Fitting a nanobody to a bacterial steroid delta-isomerase

This site on a steroid delta-isomerase from Bacteroidota posed a problem of mixed chemistry. Leucine, methionine and tyrosine side chains lay among arginines and acidic residues, so a binder had to cover greasy surface while accommodating charges of both signs.

Target sequence: MAQESIETIAEKLAQEQLDAYNNRDADAFILPYAENVKVFNFPDQLLYEGRDEMYGLYGRMFSRTPDLHCKLVNRIVLGNTVIDQEEVTIRKEEPPMRAIAIYKIIDGKIAEVYFIRED

Starting nanobody, 126 residues: EVQLVESGGGLVQAGDSLRLSCTASGRLSSKYVVAWFRQAPGKEREFVSVIYLSNGDTDYADSVRGRFSISADSAKNTVYLQMNSLKPEDTAVYYCAVARKYYALLPELVNIYTHWGQGTQVTVSS

Predicted starting complex, target first:
Amino acid sequence: MAQESIETIAEKLAQEQLDAYNNRDADAFILPYAENVKVFNFPDQLLYEGRDEMYGLYGRMFSRTPDLHCKLVNRIVLGNTVIDQEEVTIRKEEPPMRAIAIYKIIDGKIAEVYFIRED
Amino acid sequence: EVQLVESGGGLVQAGDSLRLSCTASGRLSSKYVVAWFRQAPGKEREFVSVIYLSNGDTDYADSVRGRFSISADSAKNTVYLQMNSLKPEDTAVYYCAVARKYYALLPELVNIYTHWGQGTQVTVSS
Repeated sequence: MAQESIETIAEKLAQEQLDAYNNRDADAFILPYAENVKVFNFPDQLLYEGRDEMYGLYGRMFSRTPDLHCKLVNRIVLGNTVIDQEEVTIRKEEPPMRAIAIYKIIDGKIAEVYFIRED
Repeated sequence: EVQLVESGGGLVQAGDSLRLSCTASGRLSSKYVVAWFRQAPGKEREFVSVIYLSNGDTDYADSVRGRFSISADSAKNTVYLQMNSLKPEDTAVYYCAVARKYYALLPELVNIYTHWGQGTQVTVSS
């Protein structure tokens, strides 16, 4: 089989977790992530690490936010990096949150995530 | 700048109830969530409970669900933690903290909270 480019792999992983997020499916959501993933507020504030920690956090969040939907506004792919511009509906009656998520792919998994959120 | 003051801690026996208060110096608008965390000696701060001021939604750590209740009184600019059926393992310093609601998709994360109280000691003897 032809080997996929790093950019194709990176975009596929970012899309897989986005699709799982929009299905509120924690089991599917964690699959694209490295076991030791690190998640930050940009540029360097560590929020948490580890796929096991992510599973618990997102499982609880998905169950408390039935209206959750992340609209992908724009995507940039450069090498092992994917940058998603997002509008996230948390509750239908409120305006969506605007955010940027930055994904770094290492060894075929999402190894680092950096968030920028509208204040 | 918002300043937070906790009160209501003390020494109680297992099975007792206690109500903690967290009063803010500035208005706690619907932009915020207020959470309680606790820290036992030698342990990291752990999430206890959160209230989303925009709609009154609440959530709890599994270790306290069914025993603790969080509420808000906007007129008094105060958030309460009612703690029932207290156990020795509830012994900790309890902190209230605030975060902007959009950072609080994952309210368990300590580093999303921008303002913290100084804490109030709760000690539960067996």

All structures and binding outcomes described here were computed, not measured. Numbering runs sequentially along each chain, without an antibody scheme, and residues belong to the binder unless assigned to the target.

The starting design, which served as the first lead, engaged the target mainly through CDR3, with help from CDR2. Each design added its swaps to the current lead.

1. Evaluating D59E and P107T suggested much poorer binding. In CDR2, glutamate kept the salt bridge that D59 had made with target R64. In CDR3, threonine only grazed that arginine, against which proline had rested, and L105 lost its backbone hydrogen bond to it. Proline may have held the loop in a useful shape. Neither swap was kept.

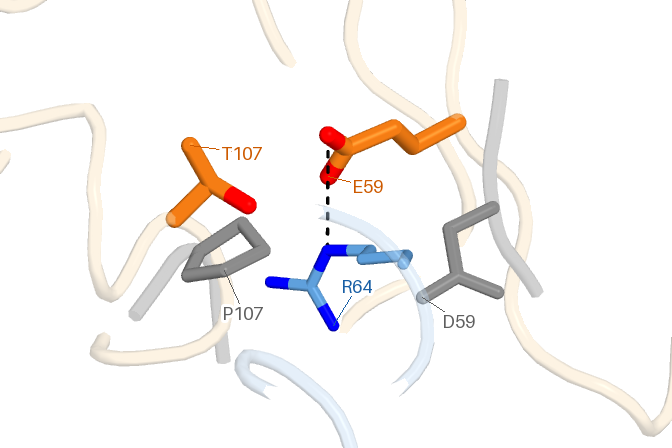
D59E and P107T beside target R64, with old side chains in gray, new ones in orange and target residues in blue. Dashes in these pictures mark polar contacts in a single prediction; some don't hold up in repeat predictions, and the text doesn't count them.

2. With S54A and Y102G in place, the binder roughly matched the current lead in predicted binding. Alanine in CDR2 gave up a hydrogen bond to target E94, and glycine in CDR3 removed the ring that had lain against target M97. Both contacts seemed dispensable at this stage, but the lead stayed as it was.

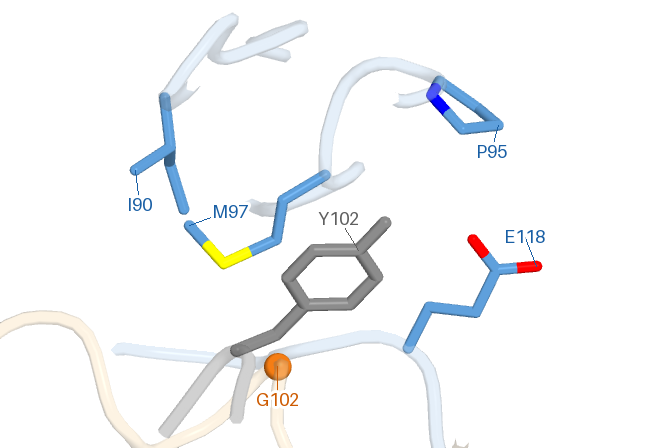
Y102G near target I90, P95, M97 and E118.

3. For Y102H and L105F, predicted binding worsened. Histidine traded contact with target M97 for a hydrogen bond to the backbone of target E118. L105 in CDR3 had nestled against target M61 and I90, whereas phenylalanine met target Y58 and R117 and lost the backbone bond to target R64. Leaving that hydrophobic seat was a plausible cost, and the pair was dropped.

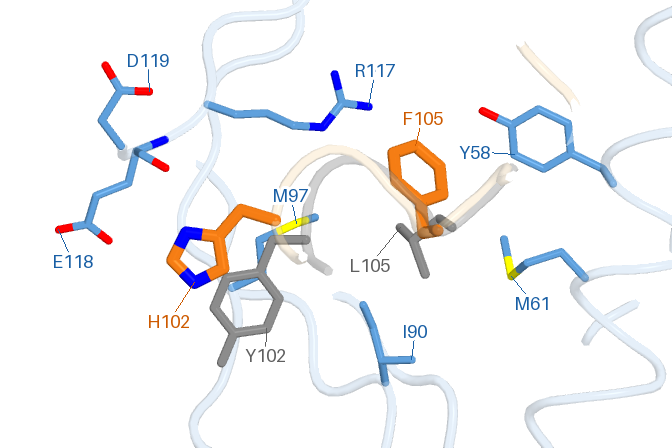
L105F and Y102H among target Y58, M61, I90, M97, R117 and E118.

4. The binder carrying Y103W and L106Q was a stronger predicted hit. Both swaps lay in CDR3. Tyrosine had leaned on target R117 alone, while the larger indole also reached target N41, L47 and F115. Glutamine retained leucine's contacts with target L57 and M61, though not target Y58. The broader coverage may have outweighed a lost salt bridge between K101 and target E94. This became the current lead.

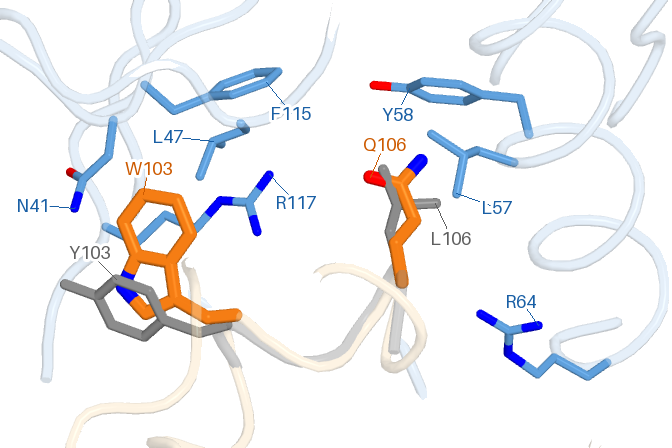
L106Q and Y103W with target N41, L47, L57, Y58, F115 and R117.

5. With K31R and L109I, the modelled hold on the target tightened. Neither residue at position 31 in CDR1 made a lasting contact. In CDR3, leucine had touched target Y48 and L57 in the current lead, and isoleucine added target L47. Its different branching perhaps suited this hydrophobic patch, although an indirect effect of R31 remained possible. Both swaps were carried forward.

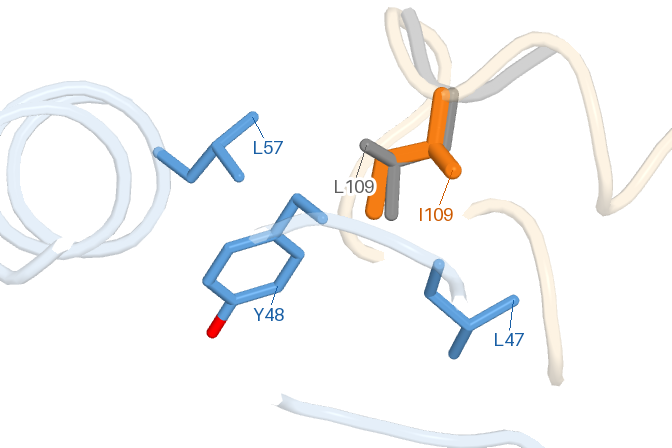
L109I against target L47, Y48 and L57.

6. Modelling P107V and N111H pointed to far weaker binding. Valine scarcely reached target R64, proline's former partner. Near the end of CDR3, histidine kept the backbone hydrogen bond to target Q45 and touched target L47, but lost asparagine's bond to the backbone of target L46. Q106 also left target L57 and M61, suggesting a wider disturbance of the loop. The lead was unchanged.

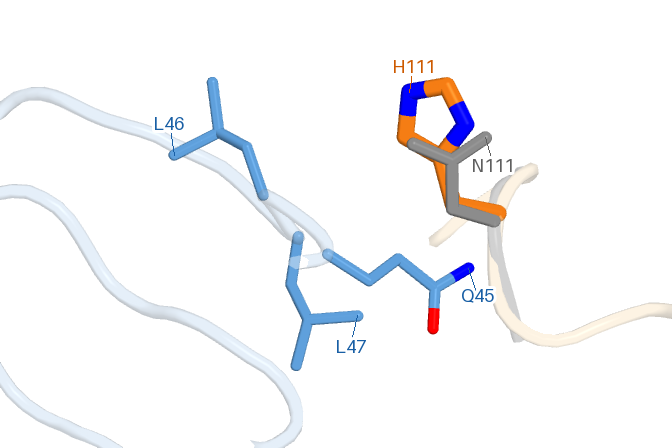
N111H beside target Q45, L46 and L47.

7. With L105I and P107I, the binder was predicted to fall far short of the current lead. I105 retained target M61 and I90 and added target M97, while I107 still lay against target R64. However, the backbone bond from position 105 to target R64 disappeared, as did one from Y102 to target R117. Hydrophobic contact apparently could not compensate for altered loop geometry, and both swaps were discarded.

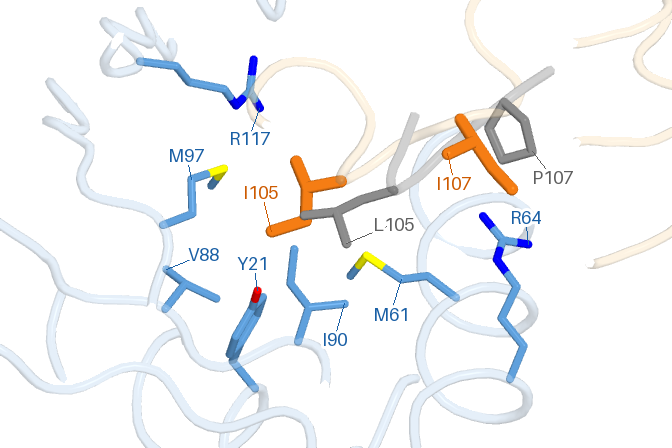
L105I and P107I with target M61, R64, I90 and M97.

8. Under L105M and I109R, computed binding deteriorated sharply. The binder could not be placed reliably, so its new contacts were unknown. Leucine had met target M61 and I90, and isoleucine had covered target L47, Y48 and L57. Burying a charge in the latter patch would be expensive, but methionine could not be cleared of blame. Neither was retained.

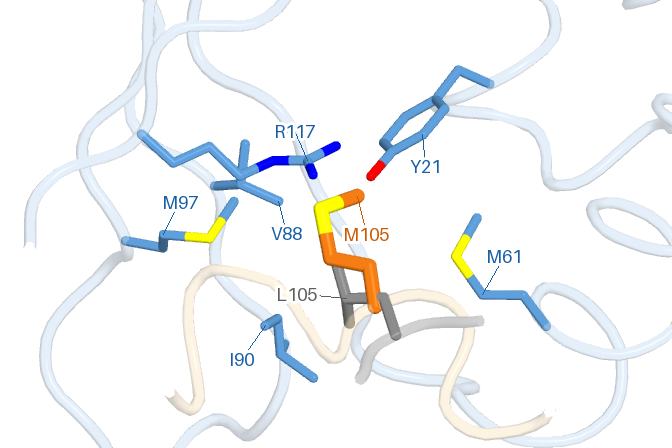
L105M near target M61, V88, I90 and M97.

9. The design bearing D59N and W103Q emerged as a stronger predicted binder. Asparagine surrendered the salt bridge with target R64 and hardly met it. Glutamine replaced tryptophan's broad contact with target N41, L47, F115 and R117 by a hydrogen bond to target N41. An amide may have suited this partly polar spot, though the contacts did not readily explain the gain. This became the current lead.

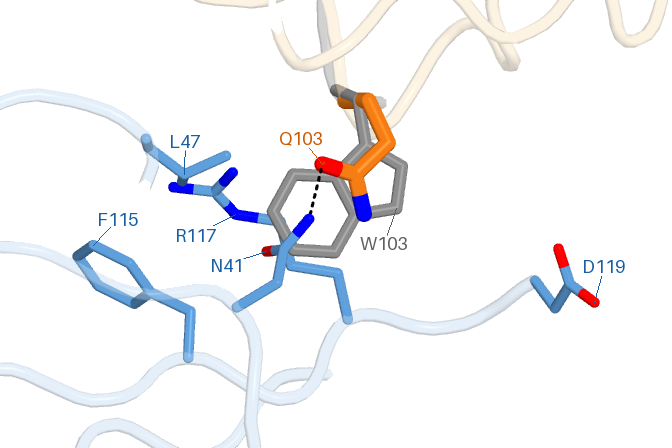
W103Q among target N41, L47, F115 and R117.

10. With N59D and L105G, the predicted grip loosened greatly. Aspartate restored the salt bridge to target R64. Glycine kept the backbone bond to that residue but abandoned target M61, I90 and M97, all covered by leucine in the current lead. The recovered ion pair seemingly could not offset bare hydrophobic surface and a more flexible loop. The pair was rejected.

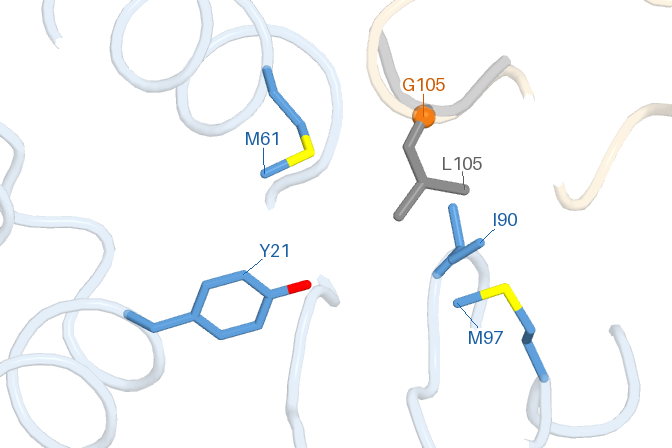
L105G beside target M61, I90 and M97.

11. Assessing S54P and L105A suggested poorer binding. Position 54 had no persistent target contact before or after. Alanine preserved the backbone bond to target R64 but was too short to reach target M61, I90 and M97. This again implicated leucine's side chain, although proline might also have affected CDR2. The current lead stood.

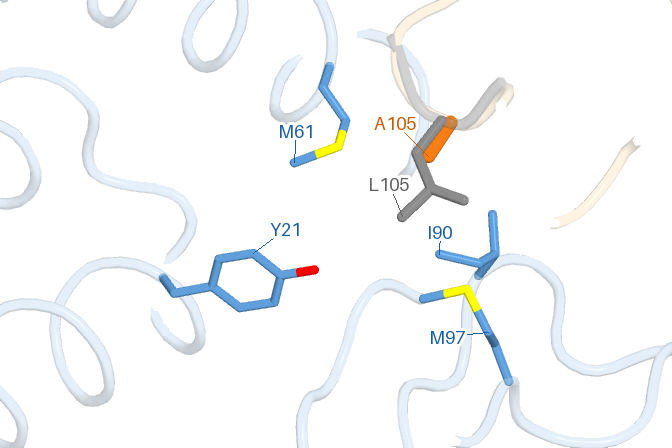
L105A near target M61, I90 and M97.

12. With R100M and E108M in CDR3, the binder greatly underperformed the current lead in the predictions. R100 had formed a salt bridge with target D119, and E108 with target R60 and R64. The methionines stayed in contact, M100 with target D119 and M108 with target L57 and R60, but could not pair with charges. L105 and P107 also lost their contacts with target R64. Charge complementarity probably mattered at one or both positions, and neither swap survived.

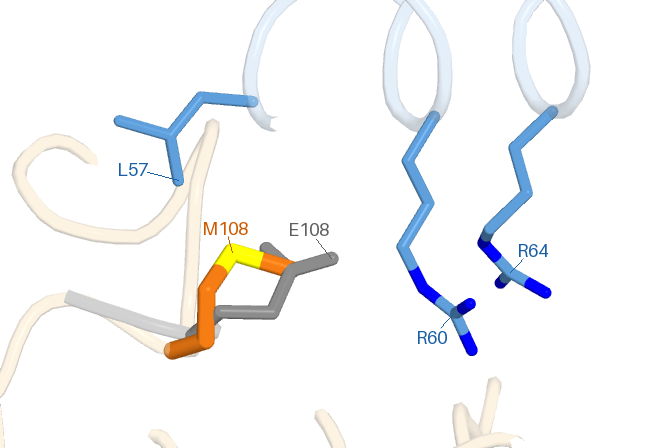
E108M with target L57, R60 and R64.

13. For L105A and N111E, predicted binding fell steeply, and no dependable bound arrangement emerged. Alanine had produced a milder decline alongside S54P, which cast suspicion on glutamate. Asparagine had hydrogen-bonded to the backbone of target L46, and a carboxylate could not donate such a bond. The lead was retained.

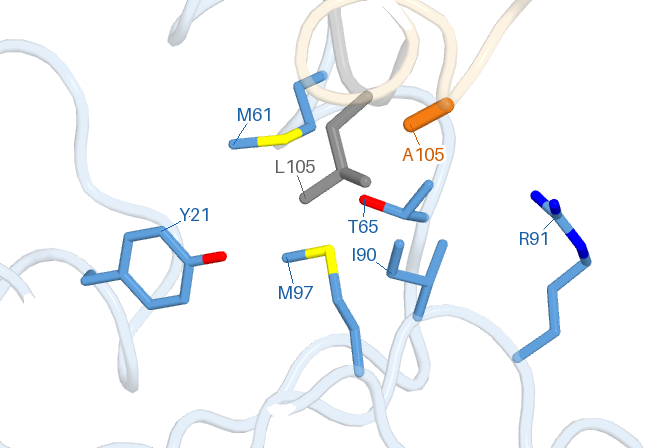
L105A among target M61, T65, I90 and M97.

14. The binder with Y102R and L105V was a weaker predicted hit. Tyrosine had by now settled against target I90, M97 and E118. Arginine instead formed a salt bridge with target E118 and touched target D119. Valine kept all of leucine's partners, but P107 left target R64 and N55 lost a hydrogen bond to target E94. The new ion pair may not have repaid these losses, and both swaps were dropped.

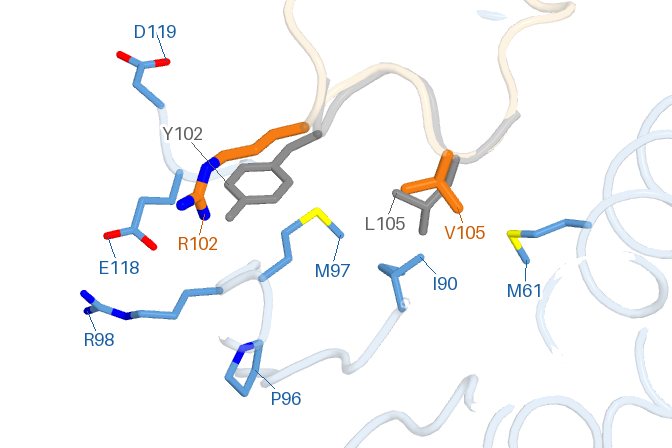
Y102R and L105V with target M61, I90, M97, E118 and D119.

15. With Q103W and I109L, the computed hold slackened. Tryptophan exchanged the hydrogen bond to target N41 for its earlier spread across target N41, L47, F115 and R117. Leucine kept target Y48 and L57 but lost target L47. Reversing these two swaps supported glutamine, isoleucine or both, without separating them, and both stayed in the lead.

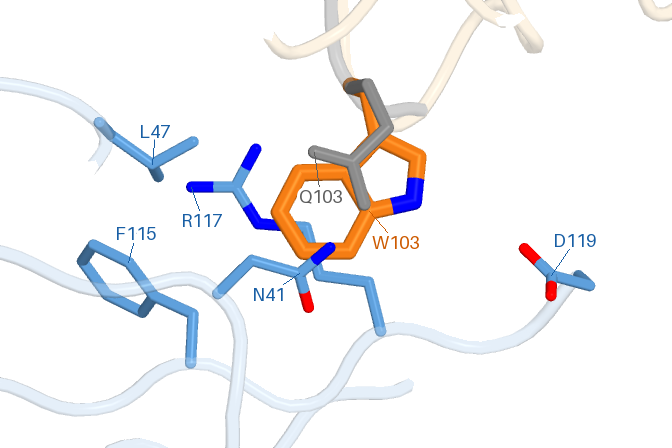
Q103W beside target N41, L47, F115 and R117.

16. Modelling N59A and L105F indicated poorer binding. Alanine, like asparagine, merely brushed target R64. This time phenylalanine kept all of leucine's contacts and added target V88, while Y102 lost target I90. The ring may have crowded its neighbour, but the contacts offered no clear explanation. Neither swap was adopted.

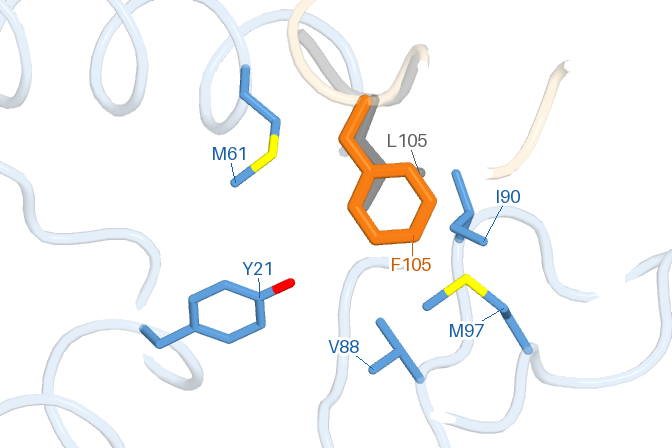
L105F among target M61, V88, I90 and M97.

The best was design 9, with a confidently modelled interface and far better predicted binding than the start. It carried K31R, D59N, Y103Q, L106Q and L109I.

Final sequence: EVQLVESGGGLVQAGDSLRLSCTASGRLSSRYVVAWFRQAPGKEREFVSVIYLSNGDTNYADSVRGRFSISADSAKNTVYLQMNSLKPEDTAVYYCAVARKYQALQPEIVNIYTHWGQGTQVTVSS

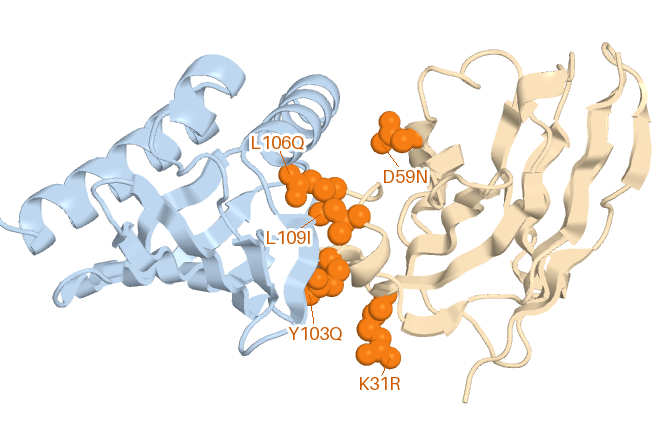
The final complex, with the target in pale blue, the binder in pale orange and side chains differing from the start as orange spheres.

Because swaps always came in pairs, the preferences of single positions remained inferences. The predictions favored a CDR3 that covered two hydrophobic patches: leucine at 105 against target M61, I90 and M97, and isoleucine at 109 against target L47, Y48 and L57. Glutamine at 106 lay against target L57, Y58 and M61, and proline at 107 against target R64. Around this core they favored matched polar groups, with arginine at 100 for target D119, glutamate at 108 for target R60 and R64, and amides at 103 and 111 for target N41 and the backbone of target L46. CDR2 joined N55 to target E94 and D57 to target R91, and needed no salt bridge from position 59.

The predictions disfavored every design that replaced L105, P107 or N111, as well as those that put a charge at 109 or neutralized 100 and 108 together. Extra bulk or an added salt bridge was no guarantee of better predicted binding.